User: The target is a bacterial HIT family protein: MNCIFCNIDEKRIIAENDGAFAFYDGFPVSQGHILVIPKKHFSNYFEADQQTKDELWKLIDECKEIVDKKLNPDGYNIGINCGEAAGQTVMHLHIHLIPRYKGDIENPRGGVRGVIPDKRIY

The starting design is a 68-residue minibinder: LKKQKLTNLSSPENVDDDYFMVNGVLFLLRNGKGKAEVDKLFREYGVEKKDQKLVMALVKEMFKMYPQ

A model of the two together, with the target as the first chain:
């Protein structure tokens, strides 16, 4: 077993469809941080066929509804790390759904631009 | 923010609530927070002592699976 996402403990799965699983991230950056992953093992979002992409995004929408009900966050970031240069460390595609709350950082301007920290604020 | 109390977390119908609480505790602990913040989280959701024990046991297992 070389991929930790290929054999996710079924008890951790909070939502599922034909092509994807969702579970809470083990290293959450906010309360309610979810990973959505394809059931098939491949590393790069750009390798996914259209059916798999559709099922991933449908499950993202479902997870947002779950988190809205439990936590009522003020916003979300959605992100994918594709490749080591982008910080991917687990080579099984995973989409981050990250709930955001007013005040969780001092100045959130820039959002996902913060993948390059010095360039987040503009 | 209105939050439902989370009781009987070991019940099959409440399994998702187990990992919801585990996620919250992991967020706090992995971001340098401690017992006071964890206790506040449990109070926020009305988590009873027996269920707090369950959540903390699951958190401990998650730490074994994910190196610090």
């Amino acid at each position: 077993m070389n991929c930790i996402f290929c054999n996710i403990d079924e008890k951790r799965i909070i939502a599922e469809n034909d092509g994807a699983f969702a579970f809470y991230d083990g290293f959450p950056v906010s309360q309610g941080h979810i990973l959505v992953i394809p059931k098939k093992h491949f590393s790069n979002y750009f390798e996914a066929d259209q059916q798999t992409k559709d099922e991933l995004w449908k499950l993202i929408d479902e997870c947002k509804e779950i988190v809205d009900k439990k936590l009522n966050p003020d916003g979300y970031n959605i992100g994918i790390n594709c490749g080591e240069a982008a910080g991917q460390t687990v080579m099984h595609l995973h989409i981050h759904l990250i709930p955001r709350y007013k005040g969780d950082i001092e100045n959130p301007r820039g959002g996902v631009r913060g993948v390059i920290p010095d360039k987040r604020i503009y | 923010l209105k939050k439902q109390k989370l009781t009987n977390l070991s019940s099959p119908e409440n399994v998702d609530d187990d990992y919801f609480m585990v996620n919250g505790v992991l967020f706090l602990l992995r971001n340098g927070k401690g017992k006071a913040e964890v206790d506040k989280l449990f109070r926020e959701y009305g988590v009873e002592k027996k269920d707090q024990k369950l959540v903390m046991a699951l958190v401990k297992e998650m730490f074994k699976m994910y190196p610090q």

Where do they meet?

Advisor: Mainly along binder helix 1, which covers the target's D25–H33 loop, strand residues I14 and Y24, and helical residues K11, R12, K70 and L71. All structures and outcomes here are computed, not measured. Each mutant is built on and compared with the working design, the best so far.

User: Binder L1 touches target N72, D16 target I14, F27 target P28–S30, and Y66 target R12 and F27. How would affinity compare with L1→I/D16→F/F27→L/Y66→L?

Advisor: Predicted affinity is lower. No reliable pose emerges, so the contacts offer no explanation.

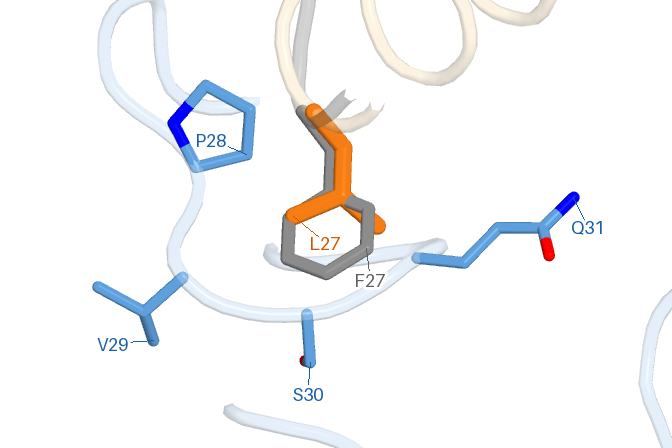
Binder F27→L beside target P28–Q31, with the old side chain gray, the new orange and target residues blue. These views use one predicted model apiece and draw its polar contacts as dashes; the text counts only contacts that most of the models share.

User: Binder V15 grazes target K11, and M62 rests against target R12. Changing binder F27 and Y66 too, is V15→W/F27→T/M62→F/Y66→K a gain or a loss?

Advisor: A predicted gain, and it becomes the working design. W15 lies against target K11, F62 against target R12 and G26, and T27 hydrogen-bonds to the target's S30 backbone while touching Q31. Together these may outweigh losing Y66's hydrogen bond to target R12.

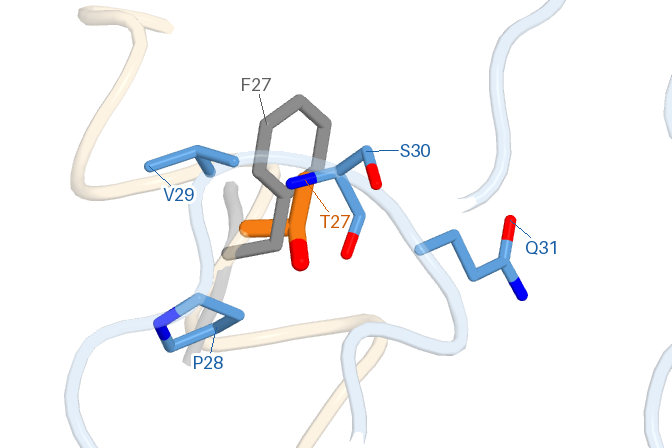
Binder F27→T beside target P28–Q31.

User: Binder L26 contacts target G26 and P28, F62 target R12 and G26, and K66 brushes target F27. What do you anticipate from L26→I/F62→Y/K66→R?

Advisor: A large predicted decline, with no dependable pose. Even conservative changes in shape may fit poorly around target G26.

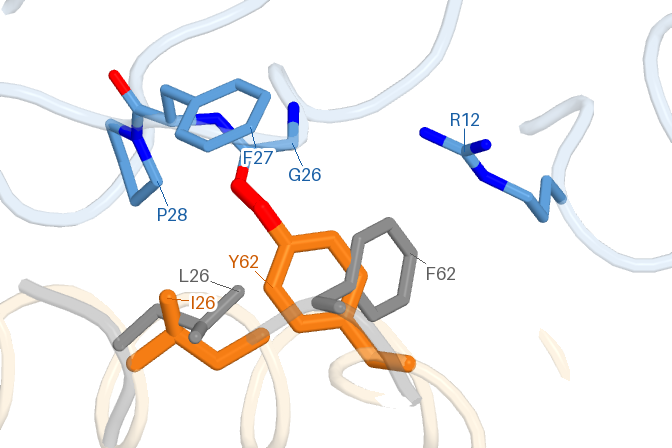
Binder F62→Y/L26→I near target R12 and G26–P28.

User: Binder W15 contacts target K11, T27 target S30 and Q31, and M65 and K66 skim target F27. Is W15→V/T27→F/M65→K/K66→Y worth synthesizing for tighter binding?

Advisor: No, it is predicted to bind far worse and cannot be placed reliably. Three substitutions restore starting residues, suggesting F62 is not enough alone, though K65 clouds that reading.

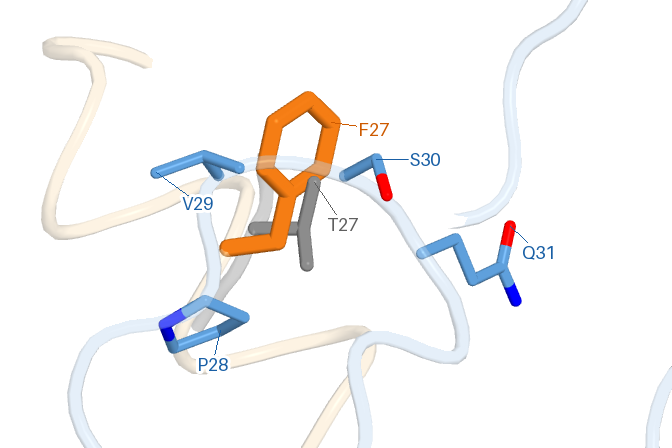
Binder T27→F beside target P28–Q31.

User: Binder V22, unlike W15, has no stable target contact. Does W15→I/V22→T/M65→L/K66→Y favour or disfavour binding?

Advisor: It disfavours binding in the model. I15 still meets target K11, Y66 contacts target G26 and F27, and binder N23 gains a hydrogen bond to the target's D25 backbone. However, binder L26 loses target G26, so the added contacts may come at a neighbour's expense.

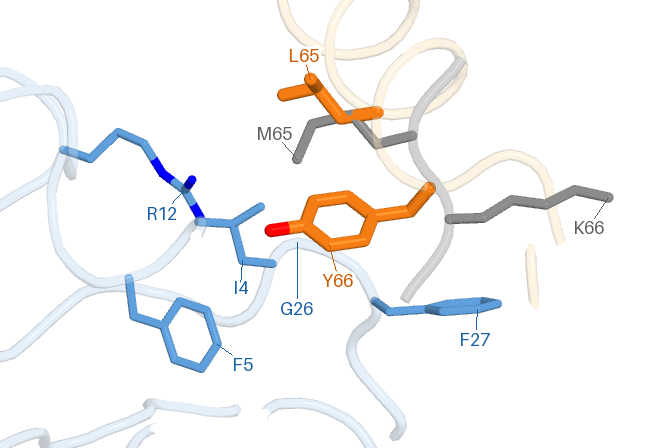
Binder K66→Y/M65→L near target R12, G26 and F27.

User: Binder Y19 lies against target K11 and R12, F20 against target Y24, K70 and L71, and L26 against target G26 and P28. How would Y19→F/F20→I/L26→V compare?

Advisor: Much lower predicted affinity, without a trustworthy pose. All three replacements are hydrophobic, so size, shape or the tyrosine hydroxyl probably matters.

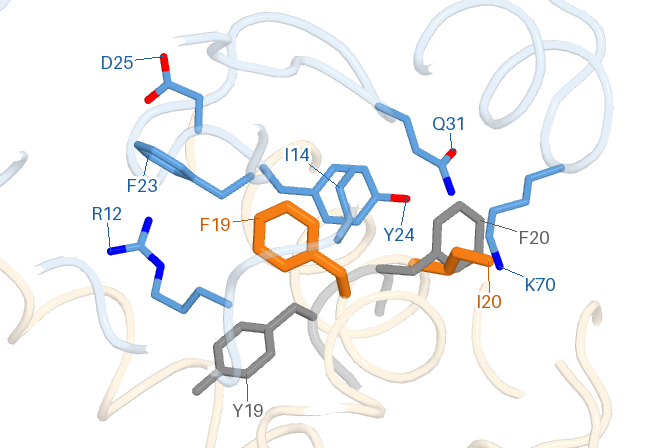
Binder Y19→F/F20→I laid onto the earlier pose, near target R12, Y24 and K70.

User: Binder L41 and Y45 graze target Q31, and Y45 also target K70 and L71. Is Y19→N/L26→R/L41→V/Y45→N a gain or a loss?

Advisor: A large predicted loss, with uncertain placement. Polar replacements for Y19 and L26 may sacrifice nonpolar packing.

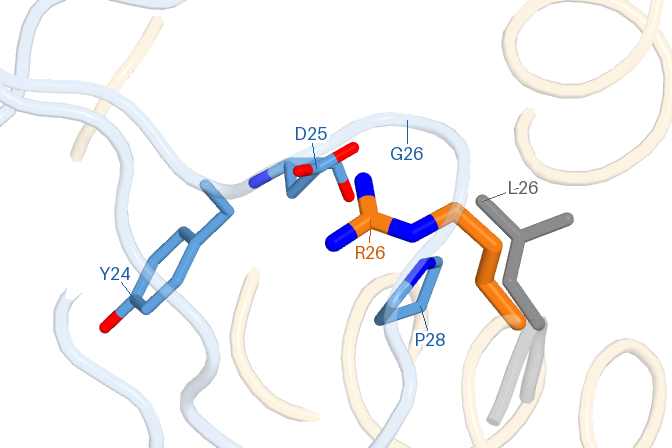
Binder L26→R laid onto the earlier pose, near target Y24–G26 and P28.

User: Revisiting three of those positions, plus binder K66 beside target F27, what would you anticipate from Y19→V/L26→I/Y45→M/K66→E?

Advisor: A steep predicted decline and no clear pose. Valine and isoleucine branch close to the backbone, which may suit helix 1 poorly.

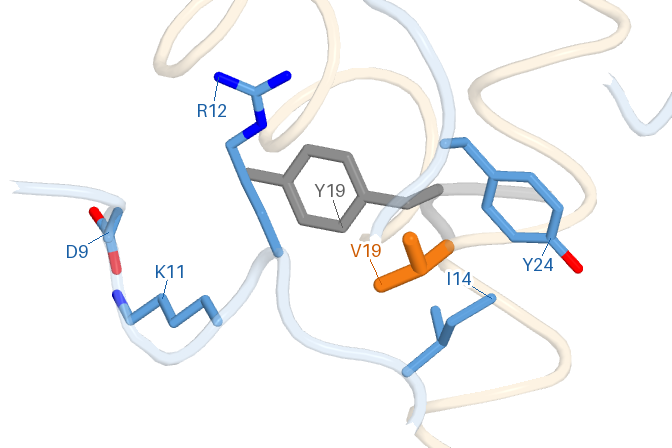
Binder Y19→V near target K11, R12 and I14.

User: Binder D16 touches target I14, and F20 target Y24, K70 and L71. Is D16→L/F20→V/M65→V/K66→F worth making?

Advisor: No, expected binding is far weaker, with no settled pose. Valine may be too short to fill F20's place.

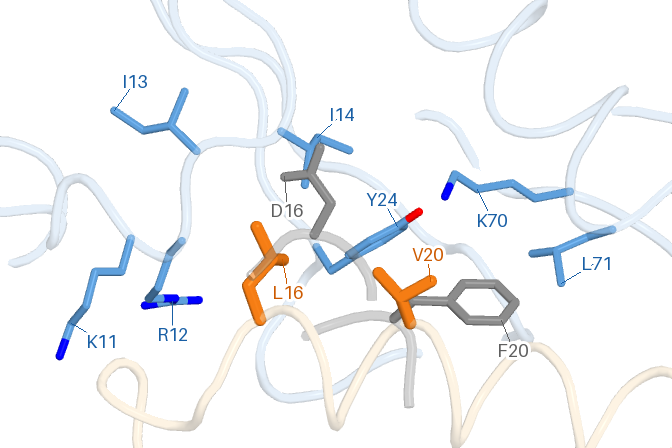
Binder F20→V/D16→L near target I14, Y24, K70 and L71.

User: Binder G24 scarcely reaches target Q31, while R30 hydrogen-bonds to the target's G26 backbone and touches its F27. Does D16→S/G24→L/R30→Y favour binding?

Advisor: It favours predicted binding and becomes the working design. S16 still meets target I14, and L24 reaches target Q31 and L71, plausibly filling space glycine leaves empty. Y30 keeps arginine's contacts and adds target P28, while binder N23 gains a hydrogen bond to the target's H33 backbone. The credit cannot be divided.

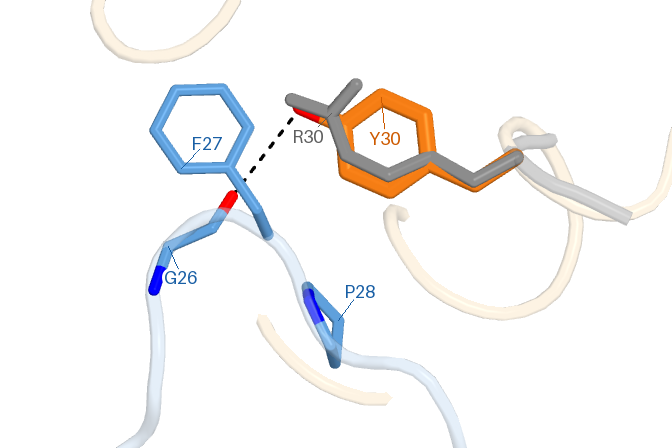
Binder R30→Y beside target G26–P28.

User: Binder D17 forms a salt bridge with target K70, Y19 contacts target K11 and R12, and M65 brushes target F27. How would D17→E/Y19→L/M65→E compare?

Advisor: Computed affinity is much lower. E17 keeps the bridge and E65 has no stable contact, while L19 trades target K11 for I14 and Y24. The pose shifts, separating binder N23 from target P28 and H33, and binder L24 from target L71. Y19 may help position the helix.

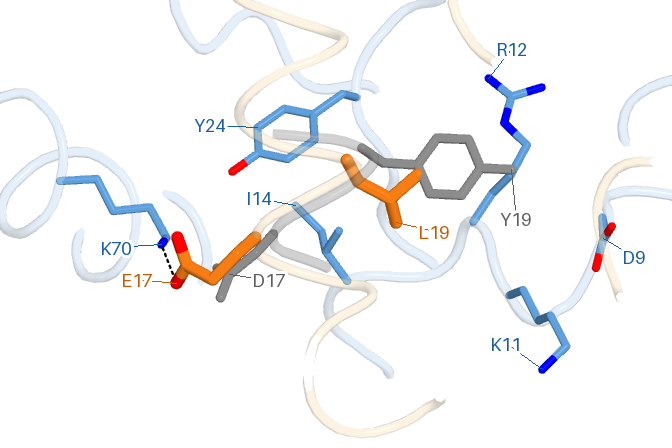
Binder Y19→L/D17→E near target R12, I14, Y24 and K70.

User: Binder W15 meets target K11, while F20 and, faintly, Y45 meet target K70 and L71. Is W15→E/F20→D/Y45→Q a gain or a loss?

Advisor: A heavy predicted loss, lacking a credible pose. Nearby target lysines apparently cannot compensate for replacing aromatic surface with acidic groups.

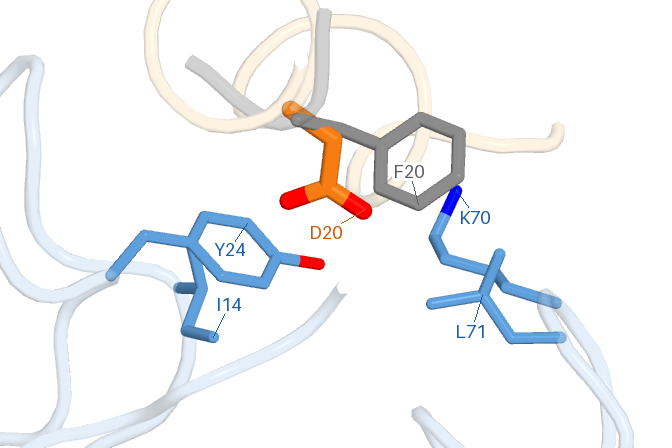
Binder F20→D laid onto the earlier pose, near target Y24, K70 and L71.

User: Binder L1 skims target N72, L24 contacts target Q31 and L71, and Y30 target G26–P28. What do you anticipate from L1→A/L24→V/Y30→I?

Advisor: A predicted decline. A1 has no stable contact, V24 misses target L71, and I30 keeps its packing but lacks the hydrogen bond to target G26, which binder L26 also stops touching. Shorter reach and the missing bond probably contribute.

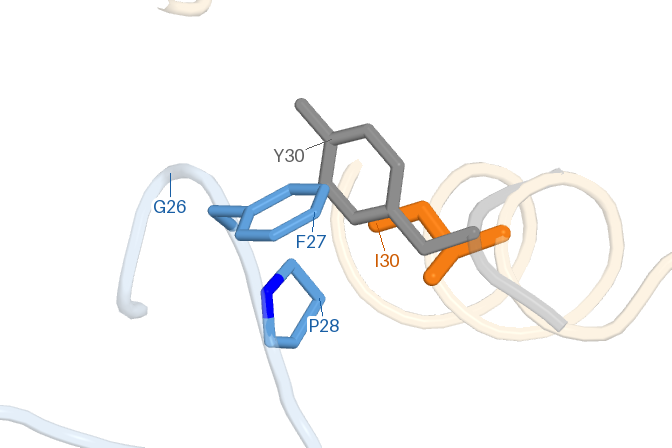
Binder Y30→I beside target G26–P28.

User: Binder T27 hydrogen-bonds to target S30, and F62 covers target R12 and G26. Is L24→H/T27→V/F62→S/M65→Y worth synthesizing?

Advisor: No, modelled binding is far worse. H24 misses target L71, S62 loses its contacts, and Y65 only grazes target F27. V27 still packs but has no hydroxyl for the hydrogen bond, and binder N23 loses its bond to target H33. These losses likely add up.

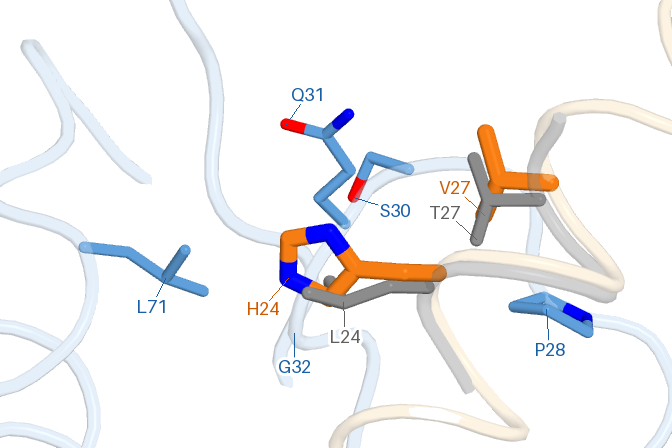
Binder T27→V/L24→H near target S30, Q31 and L71.

User: Binder Y19 and F62 both touch target R12, and F20 target Y24. Does Y19→A/F20→I/F62→H/M65→E favour binding?

Advisor: It strongly disfavours predicted binding, leaving the pose unresolved. Replacing three large aromatics probably removes too much packing.

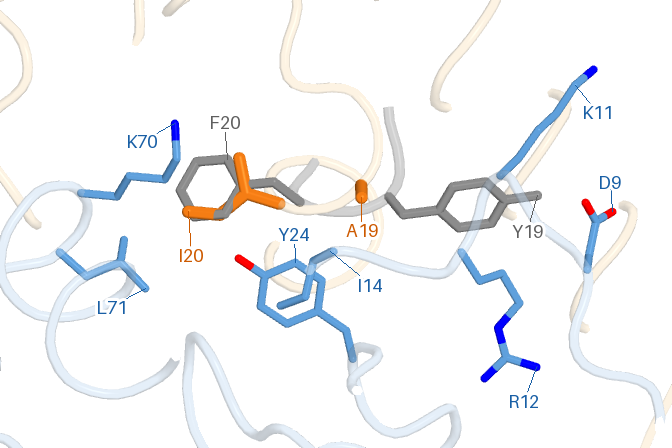
Binder F20→I/Y19→A near target K11, R12, Y24 and L71.

User: Binder D17 pairs with target K70, while L24 and Y30 contact the target loop. How would L1→I/D17→G/L24→E/Y30→T compare?

Advisor: Far lower expected affinity, with no reliable placement. Glycine cannot form the salt bridge and may loosen the helix, while glutamate may sit poorly beside target L71.

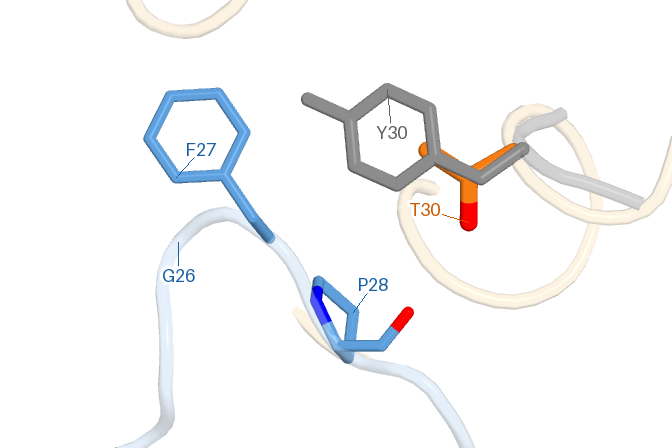
Binder Y30→T laid onto the earlier pose, beside target G26–P28.

User: Binder N23 hydrogen-bonds to the target's G32 and H33 backbone, F20 and L24 share target L71, and P67 touches target F27. Is F20→R/N23→M/L24→Y/P67→M a gain or a loss?

Advisor: A large computed loss, without a convincing pose. Losing asparagine's amide and putting charge in F20's place are both plausible causes.

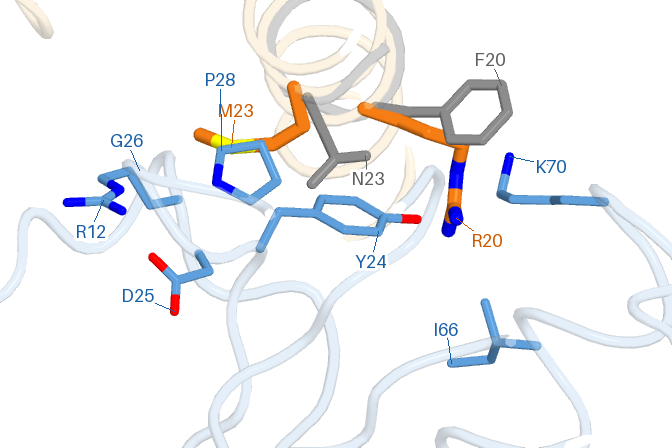
Binder N23→M/F20→R laid onto the earlier pose, near target Y24, P28 and K70.

User: Binder T7, D18, K40 and D51 make no lasting target contact. What would you anticipate from T7→S/D18→L/K40→E/D51→E?

Advisor: A predicted improvement, and it becomes the working design. The new residues also lack stable target contacts, so contacts do not explain it. Leucine and glutamate suit helices better than aspartate does, which might help.

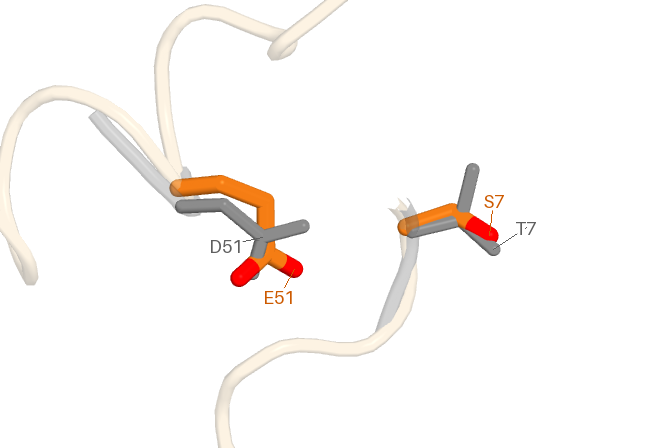
Binder T7→S/D51→E, with no target residue close enough to draw.

User: Binder S16 now brushes target I14 and Y24, L24 contacts target Q31 and L71, and Y30 target G26–P28. Is S16→D/L24→N/Y30→W worth making?

Advisor: No, predicted binding is much weaker. D16 meets target I14, K66 target F27, and N24 hydrogen-bonds to target Q31 but misses L71. W30 still packs, yet the bond to target G26 disappears, as does binder N23's to target H33. Those losses seem to outweigh the additions.

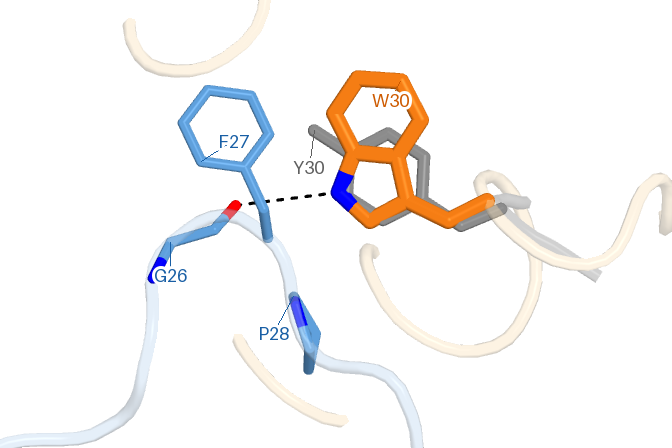
Binder Y30→W beside target G26–P28.

User: Which design is best overall?

Advisor: The one combining V15→W/F27→T/M62→F/Y66→K, D16→S/G24→L/R30→Y and T7→S/D18→L/K40→E/D51→E. It is predicted to bind far better than the start, with a confidently modelled interface.

Its sequence is: LKKQKLSNLSSPENWSDLYFMVNLVLTLLYNGKGKAEVDELFREYGVEKKEQKLVMALVKEFFKMKPQ

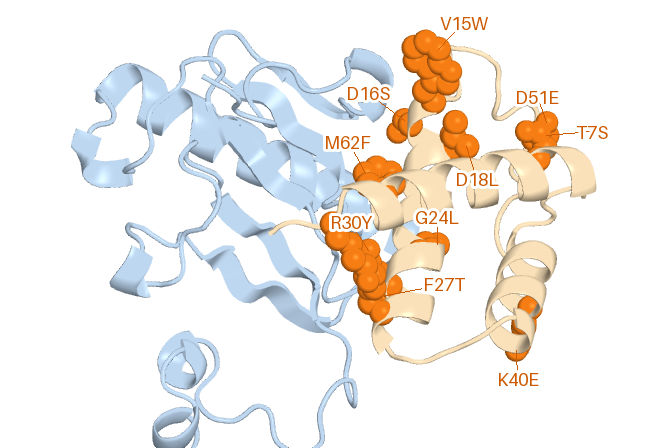
The final complex, with the target pale blue, the binder pale orange and side chains differing from the start as orange spheres.

User: What does this target want from a binder?

Advisor: The predictions favour a helix that combines packing with hydrogen bonds to the target loop's backbone: binder N23's amide to target G32 and H33, T27's hydroxyl to target S30, and Y30 to target G26.

Around these, they favour aromatics, with binder W15, Y19 and F62 around target K11 and R12, and F20 against target Y24, K70 and L71. Leucines suit binder position 24, reaching target L71, and position 26, over target G26 and P28. Acidic binder D17 pairs with target K70.

They disfavour shrinking those aromatics, putting charge at binder position 20, replacing either leucine with a β-branched or polar residue, and giving up the backbone hydrogen bonds. Because the substitutions come in groups, each single-position preference remains an inference.